The target is phosphopantetheine adenylyltransferase from Chlamydiota.

Target sequence: MTRIGLFAGTFDPPSLGHLDVIKRAKIFCNRLIIAVAVGHPGRKSSSLFSIEERKEMLLLATRAVAHVEIESFDGLVVDFAKKKGASFLVRGLRAFSDFESESQMALANRRLSGIETLFLMATEPHTQISSTLIREIAHFGGSLKEFVPQEIEPLIRRKITRAS

Starting nanobody binder, numbered sequentially along the chain: EVQLLESGGGEVQPGGSLRLSCAASGFTLSKGWSHWYRQAPGKQREWVSTILRDDDAFYASSVKGRFTISRDNAKNTLYLQMSSLRAEDTAVYYCAKSGKRKNKSTSRIYWGQGTLVTVKP

The predicted pose of the binder on its target:
Amino acid sequence: MTRIGLFAGTFDPPSLGHLDVIKRAKIFCNRLIIAVAVGHPGRKSSSLFSIEERKEMLLLATRAVAHVEIESFDGLVVDFAKKKGASFLVRGLRAFSDFESESQMALANRRLSGIETLFLMATEPHTQISSTLIREIAHFGGSLKEFVPQEIEPLIRRKITRAS
Amino acid sequence: EVQLLESGGGEVQPGGSLRLSCAASGFTLSKGWSHWYRQAPGKQREWVSTILRDDDAFYASSVKGRFTISRDNAKNTLYLQMSSLRAEDTAVYYCAKSGKRKNKSTSRIYWGQGTLVTVKP
Repeated sequence: MTRIGLFAGTFDPPSLGHLDVIKRAKIFCNRLIIAVAVGHPGRKSSSLFSIEERKEMLLLATRAVAHVEIESFDGLVVDFAKKKGASFLVRGLRAFSDFESESQMALANRRLSGIETLFLMATEPHTQISSTLIREIAHFGGSLKEFVPQEIEPLIRRKITRAS
Repeated sequence: EVQLLESGGGEVQPGGSLRLSCAASGFTLSKGWSHWYRQAPGKQREWVSTILRDDDAFYASSVKGRFTISRDNAKNTLYLQMSSLRAEDTAVYYCAKSGKRKNKSTSRIYWGQGTLVTVKP
């Protein structure tokens, strides 16, 4: 029986924390869809990378992980998950600060669709990785070696430098 | 049908130079990001360089200043100019291109078969 997992997020930028979740999610599924959220019209759009750039960076980061597909989606994650035949959603939990909102979303998604959410706790090296931390380290010229895949580090630095 | 074909590999002395080529067919290299990777015997495939749509170029720290990625859009060909080669540059070099499947939003990386570069000790 083929099980399809769906890992949705903003991935702006992708991080080693995301990659860790992707690799470990493969324990529970034969195929994993990484779904990049397009976002909502009229919402605060402080994104660092375009949707296409995020998909390109995810392709680079996951090149060695078999049976991973990368797509973008607009609208409710559960509608997209149904369209793709996903058996469950995947979410990473980095720290305590996101637990309540992530659990509330998981319960809402189950109510809307019957699709369960698998939470994967960040491993110790990745518990403090966030897009905010990555952007701050890059802004001040710090090493991103422990936070992002090597292939995307210089792109992050270039993007931050051009934005300032 | 999508195809990437690397050429230009060979044996070279330390300090020498080589130019690798990657001819693409079935898609347009200028419409996305193109990459070079390498894999030394017994090691995992390692990122070397990336060129963006606007020809902005990025390099792994181990090759920066010695390697130059470029693209000829008229020939639909990707290049890697390697200079000041060292023994640790010995590897199979792979051309890679991200692209979308026909009539789908799903993106994939397409790989060439590789070309061997050997830097003598």

All structures and binding outcomes here are computational predictions, not measurements.

## Design 1: W33H

The binder's W33, in CDR1, lies against the target's helical residues E53, E56, M57, L60 and L155. Would you expect W33H to help this binder engage the target?

Prediction: No, it should greatly hinder engagement. No reliable bound arrangement emerges. Histidine is probably too small and polar to replace tryptophan on this partly hydrophobic patch.

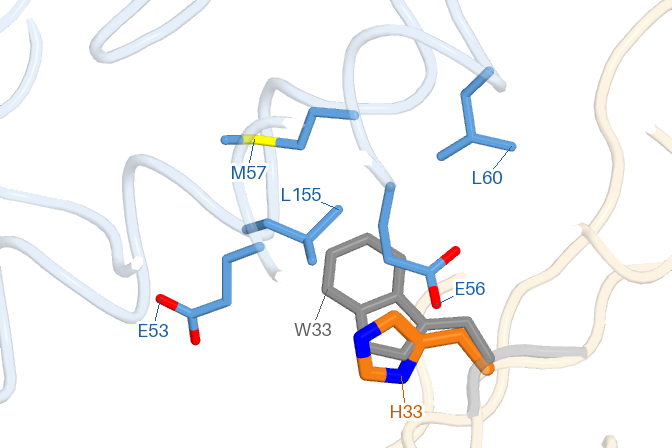
W33H overlaid on the earlier pose, with the old side chain gray, the new one orange, and target residues E53, E56, M57, L60 and L155 blue. Dashes in these pictures mark polar contacts in a single prediction; the text follows the consensus of the predictions, so the two can differ.

## Design 2: G32L

In CDR1, G32 only grazes the target's E56. Does G32L improve recognition of the target?

Prediction: No, recognition is essentially unaffected. Leucine rests against E56, but the binder's S105 loses its hydrogen bond to target E71, perhaps cancelling any gain. Glycine stays.

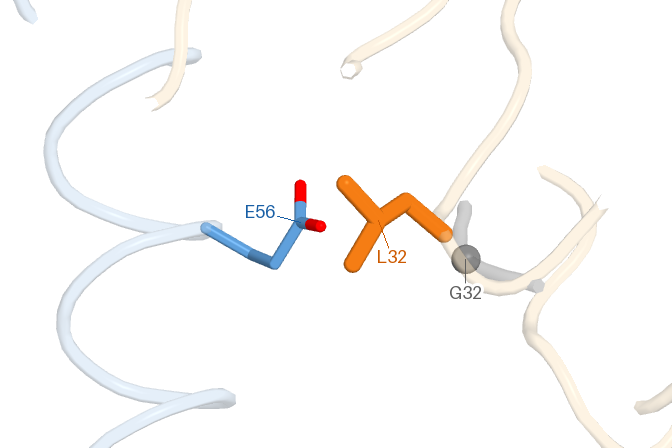
G32L beside target E56.

## Design 3: F58R

F58, in CDR2, sits against the target's P154, L155 and R158. Would F58R be worth keeping?

Prediction: No, binding declines sharply. The binder cannot be placed with confidence. A likely reason is that arginine removes an aromatic surface while bringing positive charge toward R158.

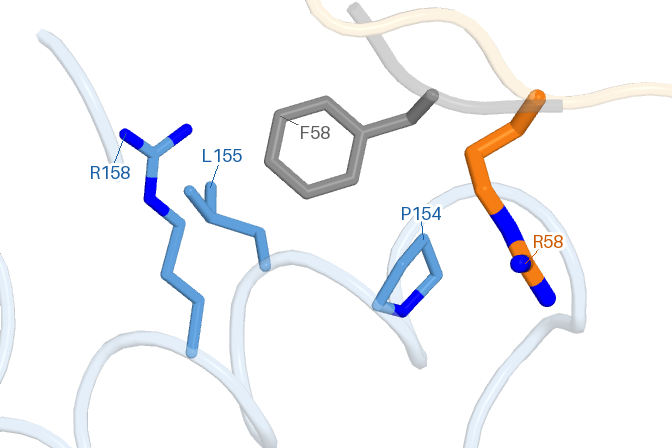
F58R with target P154, L155 and R158.

## Design 4: W33R and R108S

W33 covers the target patch around M57 and L60, while R108 in CDR3 brushes target L59. What do W33R and R108S together do to affinity?

Prediction: They lower it greatly. No convincing complex emerges. Given design 1, losing tryptophan is a plausible cause, though the two changes are not separated.

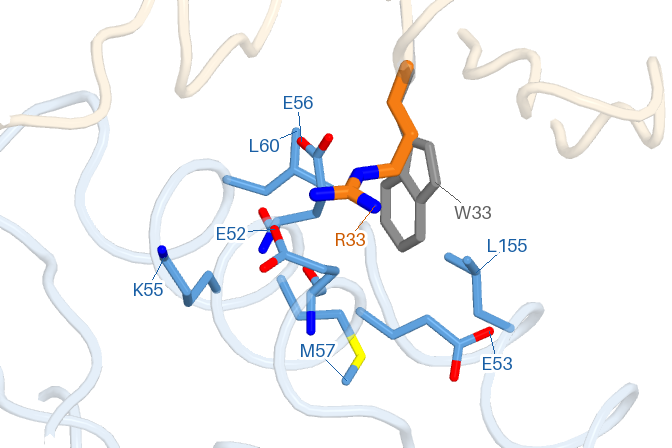
W33R overlaid on the earlier pose, among target residues including E53, E56, M57, L60 and L155.

## Design 5: F58A

The binder's F58 ring meets the target helix bearing P154, L155 and R158. Is complex formation favoured or disfavoured by F58A?

Prediction: Disfavoured. Alanine still touches P154 and L155 but misses R158. The binder also loses L52's contact with L155 and T106's hydrogen bond to target E71. Being nonpolar seems insufficient here without the ring's bulk.

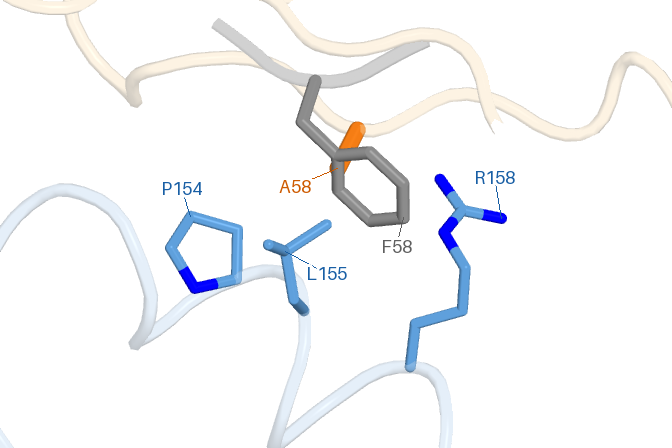
F58A with target P154, L155 and R158.

## Design 6: T106R

T106, in CDR3, touches E69 and E71 on a target strand and hydrogen-bonds to E71. What happens to affinity when T106R is introduced?

Prediction: Affinity holds about steady. Arginine forms a salt bridge with E69, but gives up E71 and approaches the target's positive R31. These effects may offset one another, and the change is set aside.

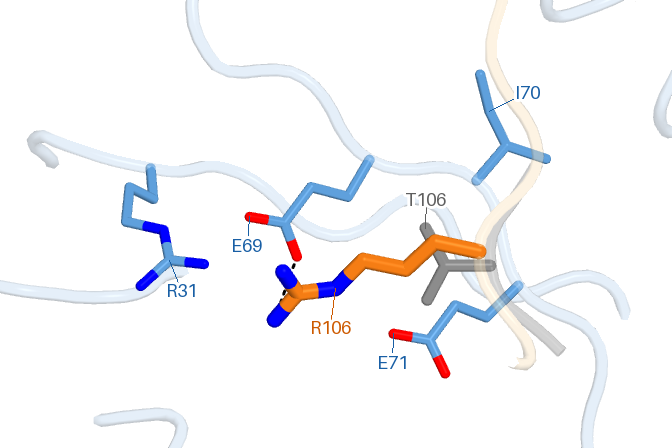
T106R with target R31, E69, I70 and E71.

## Design 7: K100Y

K100, in CDR3, sits near another positive residue, the target's K55. Would you expect K100Y to help engagement?

Prediction: No, engagement seems unaffected. Tyrosine removes the like-charge pairing and leans on K55, so the contacts do not explain the lack of benefit. Lysine stays.

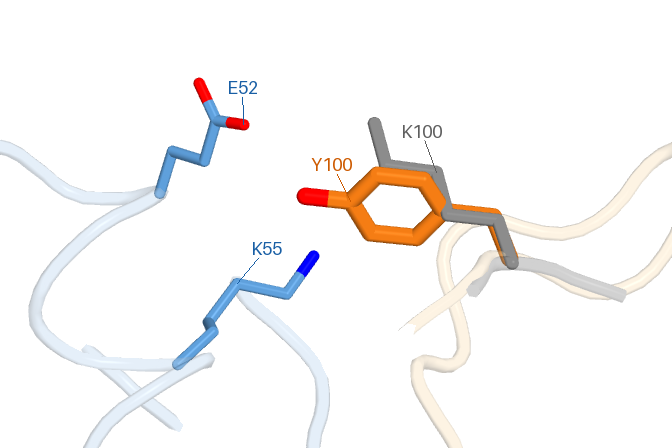
K100Y near target E52 and K55.

## Design 8: W33V and S107Y

W33 spans the target patch around M57. In CDR3, S107 touches target L59 and shares a backbone hydrogen bond with I70. Do W33V and S107Y improve recognition?

Prediction: No, recognition becomes much worse. The model finds no dependable binding position. Valine may be too short to cover tryptophan's patch, but this pair alone cannot show which change is responsible.

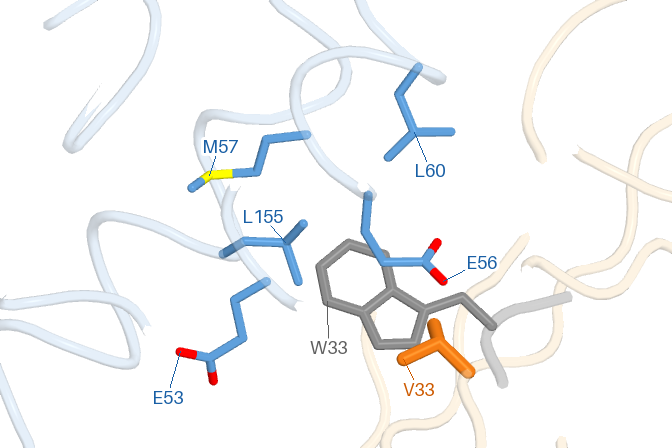
W33V with target E53, E56, M57, L60 and L155.

## Design 9: S98K and R108F

Within CDR3, S98 hydrogen-bonds to target E56, and R108 scarcely reaches target L59. Would S98K and R108F be worth adopting together?

Prediction: No, binding declines steeply. The bound arrangement becomes uncertain. Although lysine complements E56 in charge, it may not fit where serine did; the phenylalanine could also be at fault.

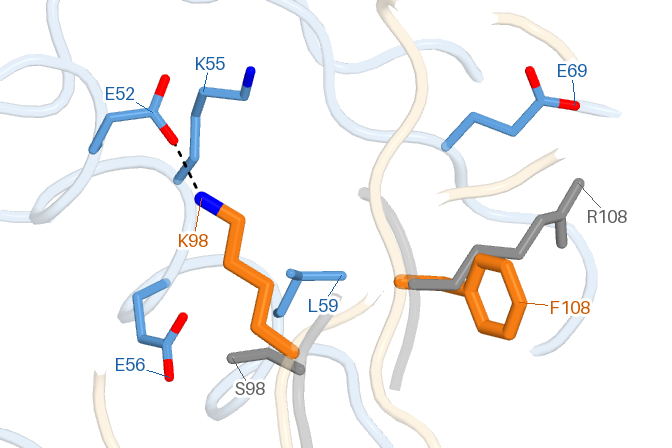
S98K and R108F with target E52, K55, E56, L59 and E69.

## Design 10: D56K

D56, in CDR2, forms salt bridges with the target's R158 and R162. What does D56K do to affinity?

Prediction: It lowers it. Lysine still touches R158, but the bridges vanish, as does the backbone hydrogen bond from binder A57 to R158. A new bridge from binder D54 to R158 apparently cannot make up for reversing the charge beside these arginines. The starting sequence remains the working design.

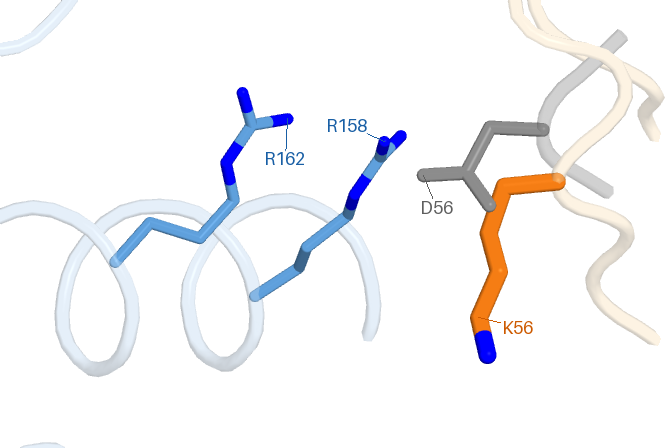
D56K with target R158 and R162.

## Design 11: T106S and R108K

The binder's T106 contacts target E69 and hydrogen-bonds to E71, while its R108 skims target L59. Is complex formation favoured or disfavoured by T106S with R108K?

Prediction: Favoured. Both changes enter the working design. S106 rests on E71 without the hydrogen bond, K108 still hardly meets L59, and binder K100 no longer lies near target K55. The loop may settle with less repulsion, although removing that pairing did not help in design 7. Neither change can be credited alone.

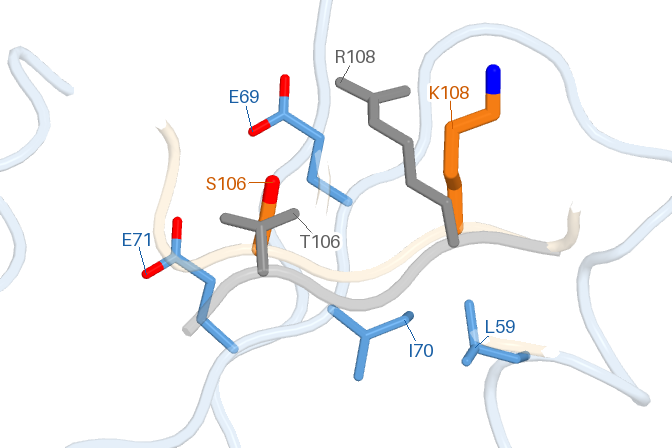
T106S and R108K with target L59, E69, I70 and E71.

## Design 12: I109L

I109, in CDR3, makes a hydrophobic contact with the target's L59. What happens to affinity with I109L?

Prediction: Affinity rises, and the change is carried forward. Leucine touches the same residue, so the contacts offer no clear explanation. Its different branching may fit the helix surface more comfortably.

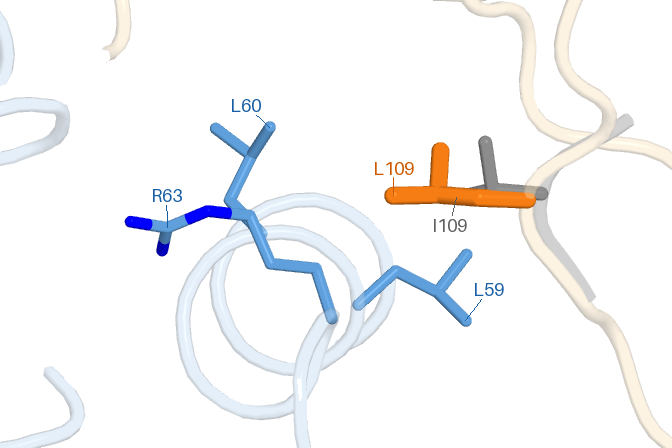
I109L with target L59, L60 and R63.

## Design 13: H35V

H35, in CDR1, rests against the target's L60. Would you expect H35V to help engagement?

Prediction: Yes, it should help, and V35 joins the working design. Valine keeps the L60 contact, which binder L109 now shares. In the binder's framework, Y37 gains a hydrogen bond to target E151, and R45 a backbone hydrogen bond to target R63. A smaller, nonpolar side chain plausibly suits L60 and lets neighbouring residues settle closer.

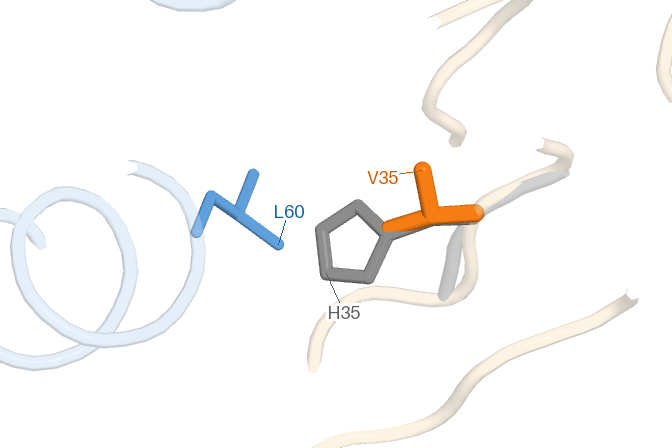
H35V beside target L60.

## Design 14: W33K

In the working design, W33 still covers the target's acidic E53 and E56 and hydrophobic M57, L60 and L155. Does W33K improve recognition?

Prediction: No, recognition worsens greatly, so tryptophan stays. Lysine forms a salt bridge with E56 and touches L155, but leaves the rest of the patch. Binder residues V35, F58 and S106 lose contact with target L60, L155 and E71, respectively. Binder D54 gains bridges to target R158 and R162, and binder L52 reaches R158, yet these gains apparently cannot replace broad aromatic packing.

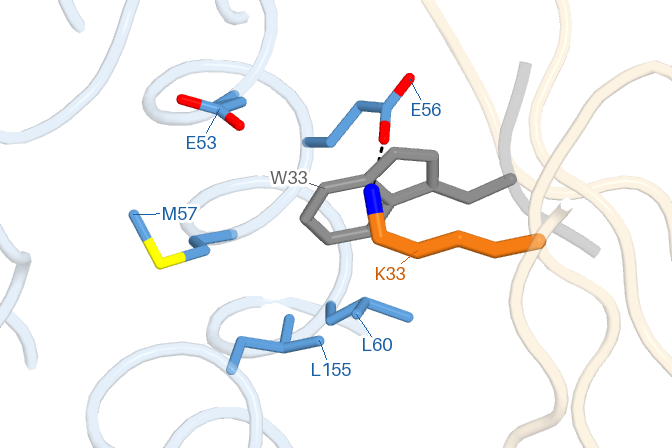
W33K with target E53, E56, M57, L60 and L155.

## Design 15: S107Y

The binder's S107 now makes only glancing contact with target L59 and I70. Would S107Y alone be worth keeping?

Prediction: Not especially; binding barely changes, and serine stays. Tyrosine settles against L59 without evident benefit. This tolerance suggests that W33V drove the loss in design 8, although the surrounding sequence differed there.

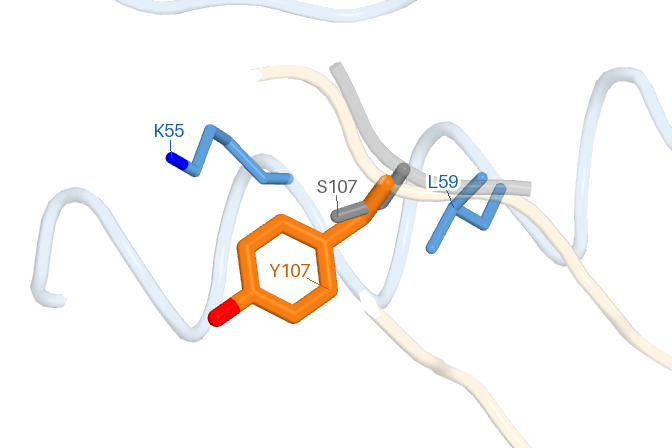
S107Y with target K55 and L59.

## What this target wants from a binder

The best overall is design 13, which carries H35V, T106S, R108K and I109L. It is predicted to bind far better than the start, with a confidently modelled interface.

Final sequence: EVQLLESGGGEVQPGGSLRLSCAASGFTLSKGWSVWYRQAPGKQREWVSTILRDDDAFYASSVKGRFTISRDNAKNTLYLQMSSLRAEDTAVYYCAKSGKRKNKSSSKLYWGQGTLVTVKP

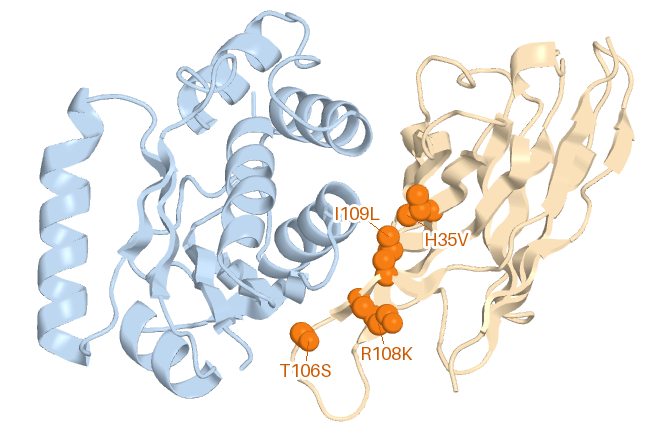
The final complex, with the target pale blue, the binder pale orange, and the H35V, T106S, R108K and I109L side chains as orange spheres.

The predictions favour large aromatic side chains against the target's helices: W33 over E53, E56, M57, L60 and L155, and F58 over P154, L155 and R158. They also favour an acidic residue at binder position 56, facing target R158, and aliphatic side chains, V35 and L109, around target L60.

Small polar CDR3 residues complete the modelled interface, with S98 hydrogen-bonding to target E56 and S105 and S106 meeting target E71. Nearby, binder R101 forms a salt bridge with target E69. The framework contributes too, through Y37, R45 and W111 at target R63, and Y37 and W47 at target E151.

The predictions argue against replacing W33 or F58 with smaller or positive residues, reversing the charge of D56, or combining S98K with R108F. The bulkier residues tried at binder positions 32, 100, 106 and 107 bring no expected gain. What the predictions favour is keeping the aromatic anchors and refining the fit around them with modest changes in size and shape.